Biochemist: The target is a LAGLIDADG homing endonuclease from Rotaria.

Target sequence: MPPFSNRSSSVRYLDLRGFNHFGHCQYYNDQQCSSLIRSPLGNQCEFLVIEVEKRTNIIDLVNKMNNLRSLNVRCRDRNKNDNELIKWLQTRLPSTCSFAKDSKFSNDIRLWIR

Starting minibinder: DKKKELDLDAPVNLAGGKVVVTIKVSDDGLTVDVTDGVTATVTVEEEKDDYVTYKVSFTYNNDSFSLRVRAISRKQ

Predicted starting complex, target first:
Amino acid sequence: MPPFSNRSSSVRYLDLRGFNHFGHCQYYNDQQCSSLIRSPLGNQCEFLVIEVEKRTNIIDLVNKMNNLRSLNVRCRDRNKNDNELIKWLQTRLPSTCSFAKDSKFSNDIRLWIR
Amino acid sequence: DKKKELDLDAPVNLAGGKVVVTIKVSDDGLTVDVTDGVTATVTVEEEKDDYVTYKVSFTYNNDSFSLRVRAISRKQ
């Protein structure tokens, strides 16, 4: 049996971070997040690395991507303070979500959802 | 048809977010469809017993962009 035959929906890890030639992040907007959420690949995705424009995009990804287990996200809308964003998310996401920030030089937030 | 090929819009923010790239997964691996003016290269970045990681590199004019897709084999 080929390695992927029983896993026709085998893409479970999706890293959508993009950089232009200056190294600037490419943030997903509301429509792009909605398109990902409704897509077959997005629906089966368990591990997502993405950059988004708004903190509400994070809520939508976590709540609507039913197979999502882990999210590494950079959010443009962090109001200068990643700790404030994490607190904002904690009050709006299930209490079973765990949060981490990698380092003081990283703007990424890691969530463990299930 | 014994197997469904999964086509999806994996929106990739090129040219100010106006370019959409479609990622396709099949038994033969991973391919991408791109809009006019976009060049894409798919390479195997990592290959393990349980998974293959593909790196997809895009160019549009002077801009470049990359993303990773991991295909995970699940044993029965």
């Amino acid at each position: 049996m080929p390695p992927f035959s029983n896993r026709s929906s085998s893409v479970r890890y999706l890293d959508l971070r993009g950089f232009n030639h200056f190294g600037h992040c490419q943030y997903y907007n509301d429509q792009q997040c909605s398109s990902l959420i409704r897509s077959p690949l997005g629906n089966q995705c368990e591990f997502l690395v993405i950059e988004v424009e708004k903190r509400t995009n994070i809520i939508d990804l976590v709540n609507k991507m039913n197979n999502l287990r882990s999210l590494n996200v950079r959010c443009r809308d962090r109001n200068k303070n990643d700790n404030e964003l994490i607190k904002w998310l904690q009050t709006r996401l299930p209490s079973t979500c765990s949060f981490a920030k990698d380092s003081k030089f990283s703007n990424d937030i890691r969530l463990w959802i299930r | 048809d014994k197997k469904k090929e999964l086509d999806l819009d994996a929106p990739v923010n090129l040219a100010g977010g106006k370019v959409v790239v479609t990622i396709k997964v099949s038994d033969d691996g991973l391919t991408v469809d791109v809009t006019d003016g976009v060049t894409a290269t798919v390479t195997v970045e990592e290959e393990k017993d349980d998974y293959v990681t593909y790196k997809v590199s895009f160019t549009y004019n002077n801009d470049s962009f990359s993303l990773r897709v991991r295909a995970i084999s699940r044993k029965q």

Every structure and binding effect we discuss is computed rather than measured.

What does the binder replacement pair D27F/A71E do in the first round?

Structural biologist: It comes out behind in the prediction. Binder D27 has no stable partner, and A71 only grazes target S10 and V11. The variant cannot be placed reliably on the target, and neither replacement can be singled out. The starting design remains the current lead.

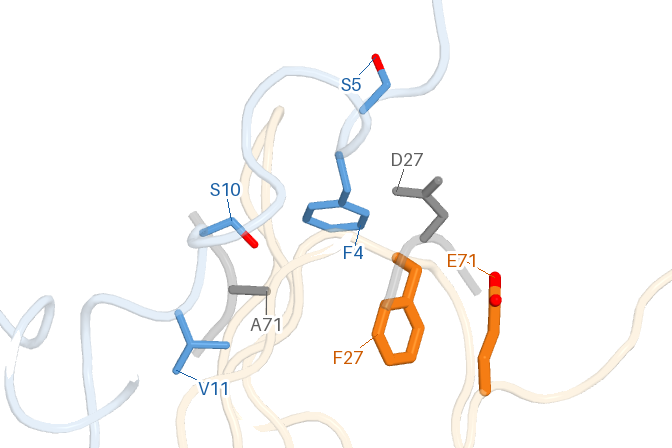
D27F/A71E overlaid on the earlier pose, with old side chains gray, new ones orange, and target F4, S5, S10 and V11 blue. Throughout, dashed lines are the polar contacts of just the one model drawn; the text follows the consensus of the predictions, so the two can differ.

Biochemist: What about L67N, in the binder's sixth strand?

Structural biologist: Predicted affinity falls, so leucine stays. It lightly touches target D15 and R17, while asparagine leaves no dependable binding arrangement. Asparagine is polar and less suited to strands, which may unsettle a stretch that pairs with the target's backbone.

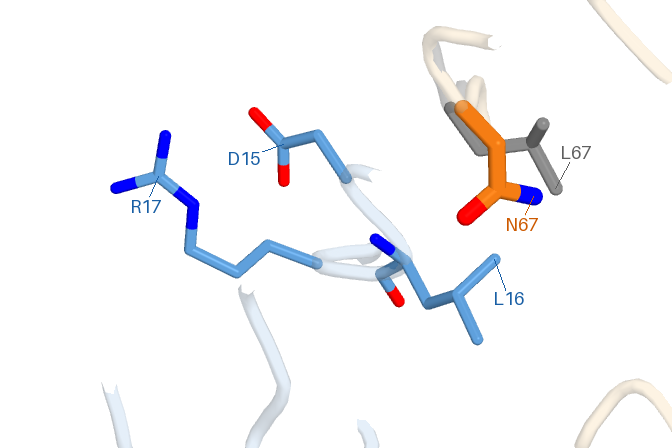
L67N beside target D15, L16 and R17.

Biochemist: And A10L, in a binder loop?

Structural biologist: That is predicted to stabilize the complex and becomes the current lead. Alanine hardly reaches target Y28, whereas leucine rests against it, plausibly burying more nonpolar surface. Binder P11 gives up that tyrosine, but binder L6 gains target S8 and P40, and binder L8 gains target S39.

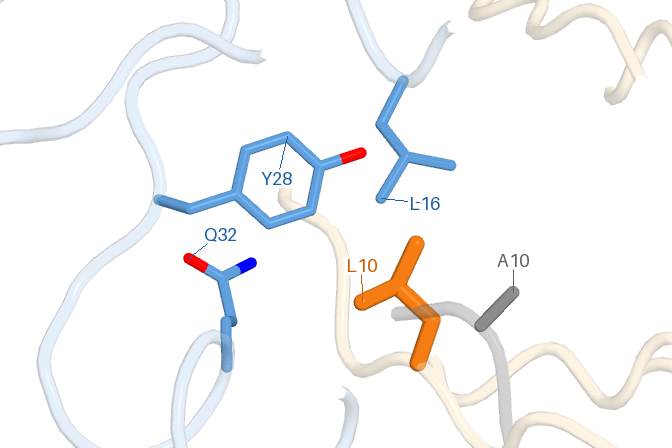
A10L with target L16, Y28 and Q32.

Biochemist: What comes of Y54A/I72F, in the fifth and sixth strands?

Structural biologist: Predicted affinity falls steeply, and neither is kept. In the current lead, binder Y54 makes a hydrogen bond to target N6, while binder I72 pairs with the backbone of target S10 and leans on target F47. The variant has no reliable placement. Losing the tyrosine or crowding position 72 could be responsible.

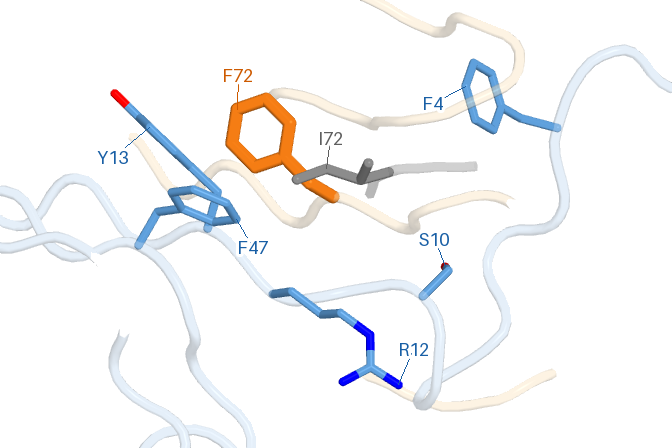
I72F overlaid on the earlier pose, near target F4, S10, R12, Y13 and F47.

Biochemist: How does D7I fare in the first strand?

Structural biologist: Predicted affinity rises, and it is carried forward. Binder D7 pairs its backbone with target L41; I7 instead lies against target S39 and makes a backbone hydrogen bond to S35. The binder shifts, so its E5 takes over the pairing, its L6 reaches target L14, and its D9 bonds to target Q31. The benefit may come from this whole rearrangement.

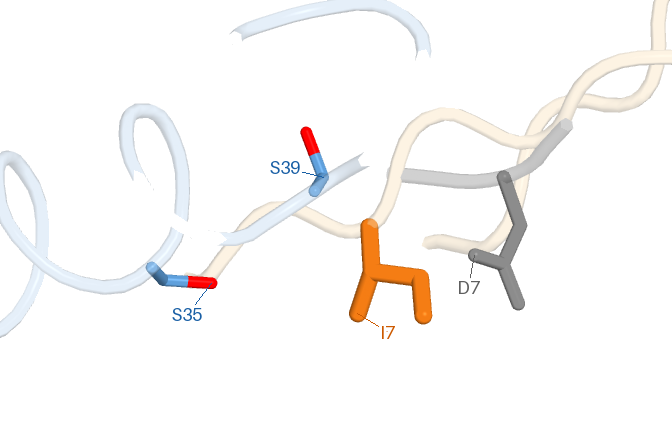
D7I near target S35 and S39, with the old binder overlaid on the new pose.

Biochemist: What happens with Y60K, in the fifth strand?

Structural biologist: It is predicted to destabilize the complex and is dropped. Neither side chain holds a target contact, yet the binder moves: its L6 leaves target L14, and pairing with target L41 reverts from binder E5 to I7. The tyrosine may matter indirectly, by supporting the binder's fold.

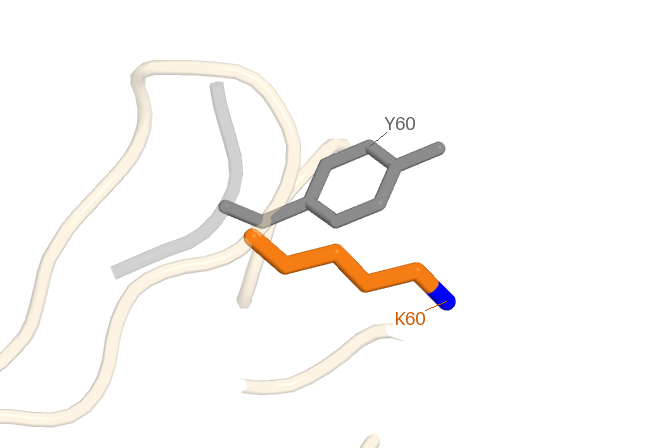
Y60K, with no target residue close enough to draw.

Biochemist: And K4R?

Structural biologist: The prediction is essentially unchanged, so lysine stays. In this loop it brushes target S9 and L41. Arginine adds a hydrogen bond to the S9 backbone, and binder P11 meets target Y27, but a bond competing with water may be worth little.

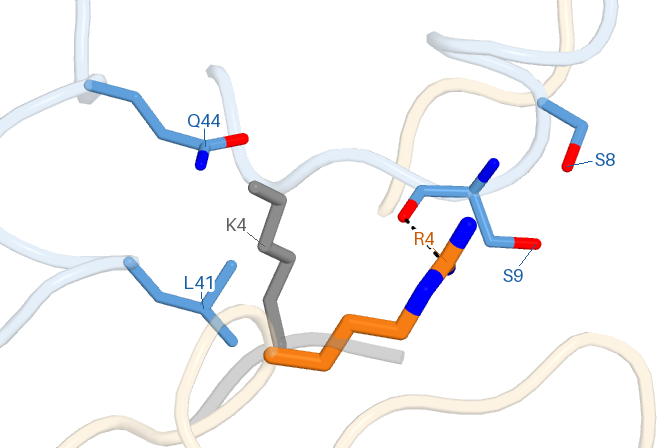
K4R among target S8, S9, L41 and Q44.

Biochemist: What does D28K/S66T/R70S give?

Structural biologist: It comes out about level in the prediction and is not kept. Binder position 28 stays out of contact. Where binder S66 skims target R17 and G18, T66 pairs with the backbone of target F19. However, binder S70 loses the backbone bond to target Y13 while still touching it, and contacts with target Q31 and L16 disappear. Gains and losses may cancel.

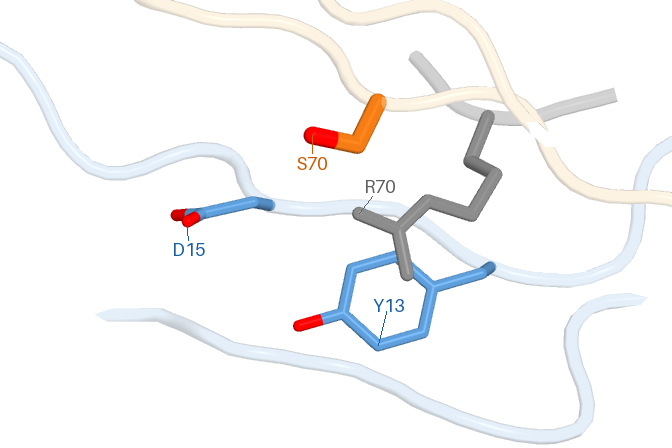
R70S beside target Y13 and D15.

Biochemist: How about E5V/V69L/I72E?

Structural biologist: Together they come out ahead in the prediction and form the current lead. Binder V5 and E72 retain their backbone bonds to target L41 and S10, respectively, and binder K4 gains a bond to target S9. Here binder L69 keeps target V11 but loses L14, and binder position 72 stops leaning on target R12. Valine suits a strand, and glutamate could complement that arginine, but no replacement is isolated.

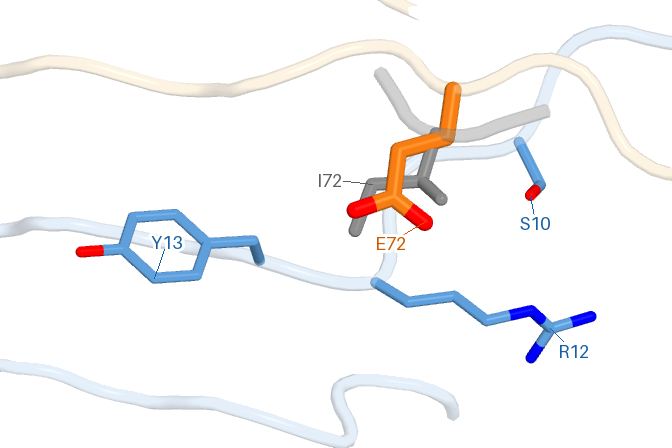
I72E with target S10, R12 and Y13.

Biochemist: What is the result for R68I?

Structural biologist: Predicted affinity holds steady, and arginine remains. Both residues pair with the backbone of target D15. Isoleucine also rests against D15, and other contacts appear while binder S73 loses target R7. The backbone pairing seems to matter more than the side chain's charge.

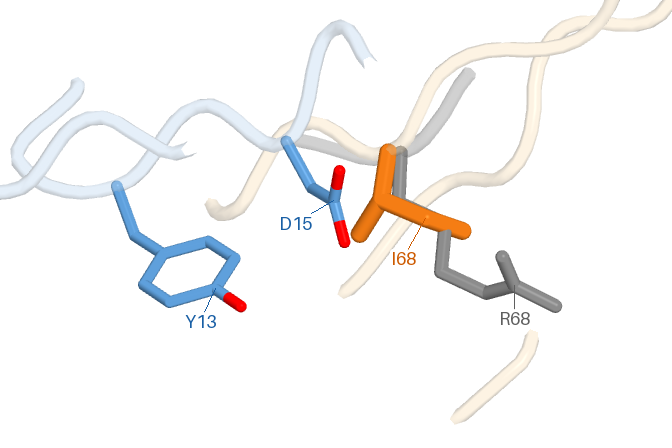
R68I next to target Y13 and D15.

Biochemist: And F65V, along the same strand?

Structural biologist: Predicted affinity falls sharply, so phenylalanine stays. Its ring spans target G18 and Q26, while valine reaches only G18. The binder shifts, losing links to target S9, L41 and L14 from its own positions 4 to 6. A broad ring lying over glycine probably helps anchor the whole arrangement.

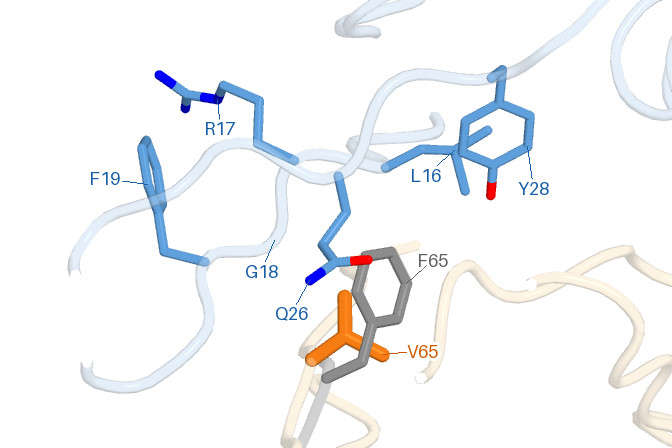
F65V with target L16, G18, Q26 and Y28 among its neighbors.

Biochemist: What does the round with L67V/R74P show?

Structural biologist: The pair is predicted to stabilize the complex and joins the current lead. Binder V67 touches target L16 just as leucine does, and valine favors strands. Binder R74 bonds to the backbone of target S8 but puts a positive charge near target R12. Proline gives up the bond, only grazing S8, and removes the charge. Less repulsion may help, though either replacement could be responsible.

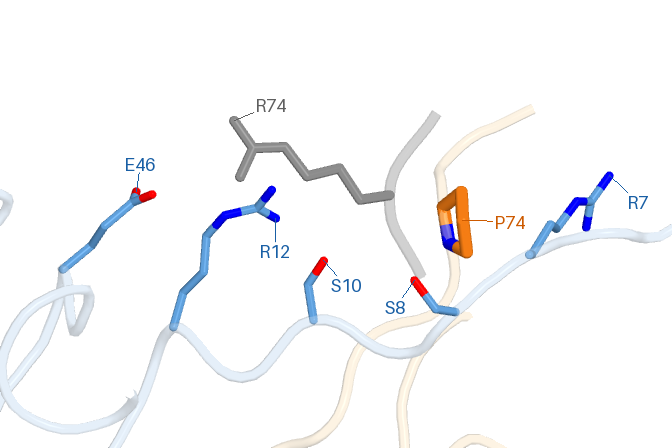
R74P near target R7, S8, S10, R12 and E46.

Biochemist: What about S64F?

Structural biologist: It comes out far behind in the prediction and is discarded. Serine sits at the fringe of target F19, N20 and H21. Phenylalanine settles against F19, and binder F65 gains target Y28. These added contacts do not explain the result.

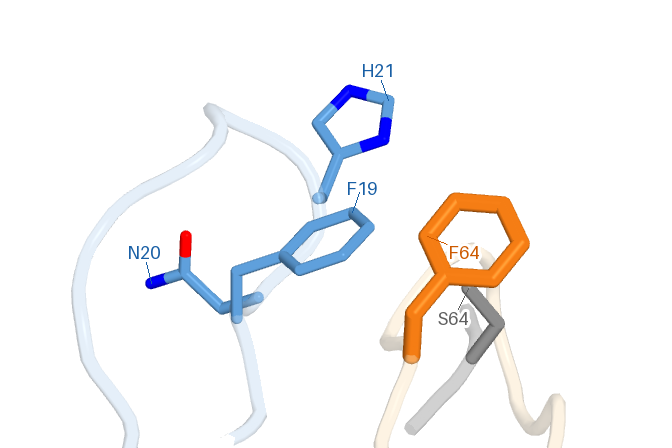
S64F beside target F19, N20 and H21.

Biochemist: Back in the first strand, how does L6A do?

Structural biologist: It is predicted to destabilize the complex greatly, so leucine is retained. Leucine bridges target L14 and L41, whereas alanine touches target S8 and L41. The binder slides, its I7 replacing V5 as the backbone partner of L41, and its L8 leaves target L16. The larger nonpolar side chain probably holds this strand in register.

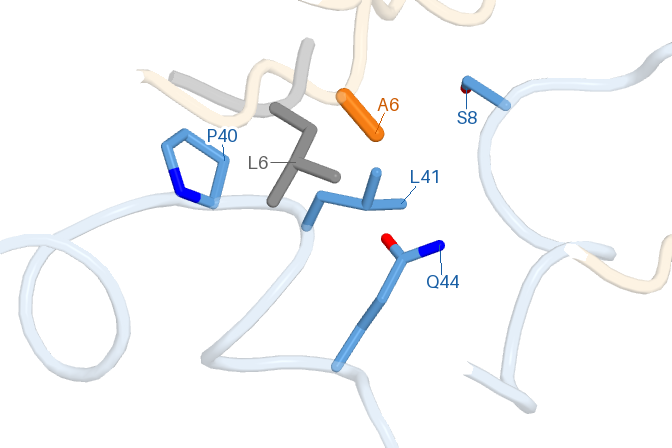
L6A near target S8, P40, L41 and Q44, with the old binder overlaid on the new pose.

Biochemist: And L8S/V25L/Q76E?

Structural biologist: Predicted affinity falls, leaving the current lead in place. Binder position 8 trades target L16 for P40 and L41, with serine bonding to the L41 backbone. Binder position 25 trades target V11 and L41 for S9, and position 76 has no lasting contact either way. In the shifted pose, binder L6 also loses target L14 and L41. Lost nonpolar contact is a likely cause, though it cannot be pinned on one replacement.

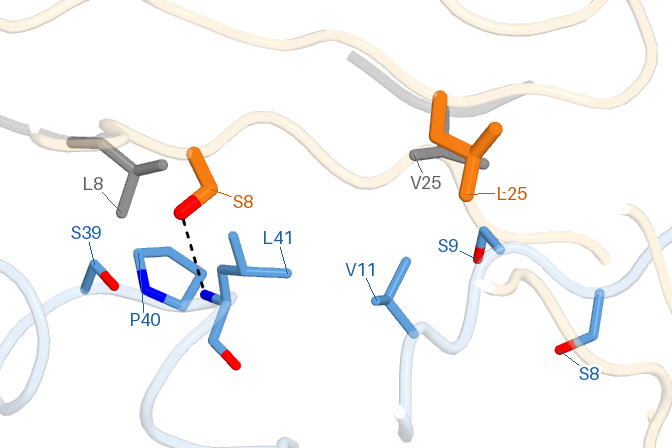
L8S/V25L near target S9, V11, P40 and L41, with the old binder overlaid on the new pose.

Biochemist: What does R70F do?

Structural biologist: It makes no clear difference to the prediction and is not adopted. Both residues pair with the backbone of target Y13 and lie against that tyrosine. Arginine's long side chain apparently serves as well as a ring.

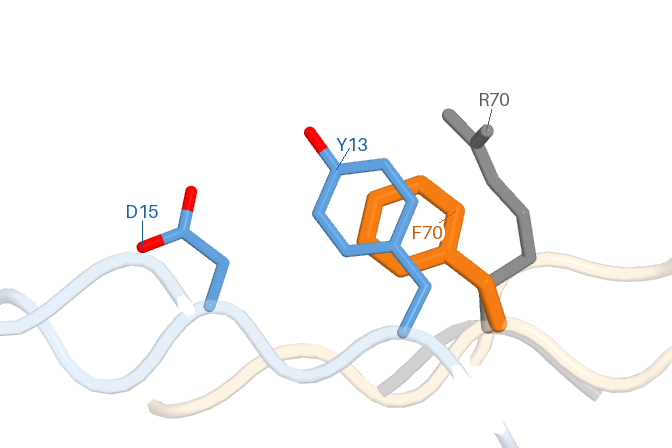
R70F alongside target Y13 and D15.

Biochemist: How does L10F/D27K/F65Y fare?

Structural biologist: It lands far behind in the prediction and is set aside. In the current lead, binder L10 makes a backbone bond to target Q32, binder D27 skims target R7, S8 and S9, and binder F65 covers target G18 and Q26. The variant has no trustworthy placement. Extra bulk or a lysine near target R7 might interfere, but the cause is unresolved.

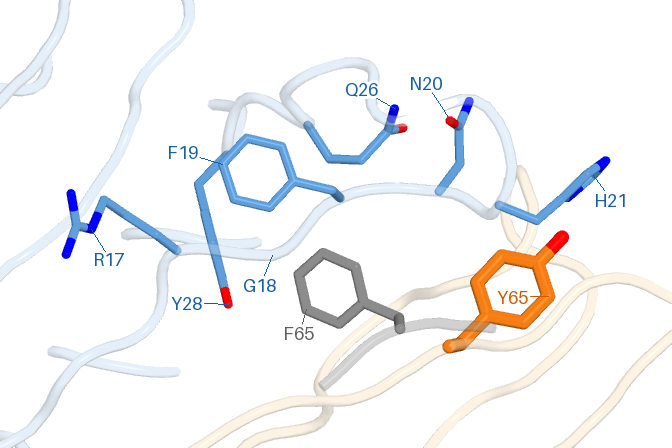
F65Y overlaid on the earlier pose, near target G18, F19, Q26 and Y28.

Biochemist: Which design is best overall?

Structural biologist: The one carrying E5V/D7I/A10L/L67V/V69L/I72E/R74P. It comes out far ahead of the start in the prediction, with a confidently modelled interface.

Final sequence: DKKKVLILDLPVNLAGGKVVVTIKVSDDGLTVDVTDGVTATVTVEEEKDDYVTYKVSFTYNNDSFSVRLRAESPKQ

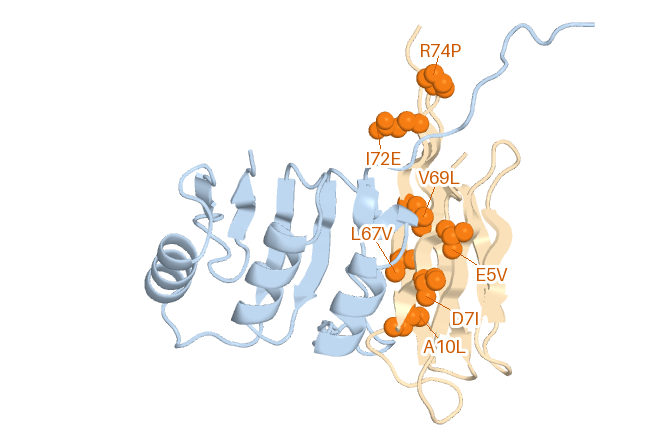
The final complex, with the target pale blue, the binder pale orange, and side chains that differ from the start as orange spheres.

Biochemist: So what does this target want from a binder?

Structural biologist: The predictions favor two binder strands that combine backbone pairing with nonpolar contact. In the sixth strand, binder positions 68, 70 and 72 pair with target D15, Y13 and S10. Position 68 accepts arginine or isoleucine, and 70 arginine or phenylalanine. Beside them, binder V67 meets target L16, binder L69 meets target V11 and L14 in the final model, and phenylalanine is favored at 65, over target G18 and Q26. Near target R12, the favored design has a salt bridge from binder E72 and no positive charge at 74.

In the first strand, binder V5 pairs with target L41, while aliphatic side chains at 6, 7 and 8 meet target L14 and L41, S39, and L16, respectively. Binder V25 adds contact with target V11 and L41, and leucine is preferred to alanine at binder position 10.

The predictions argue against shrinking binder L6 or F65, and against asparagine at 67, phenylalanine at 64 or lysine at 60.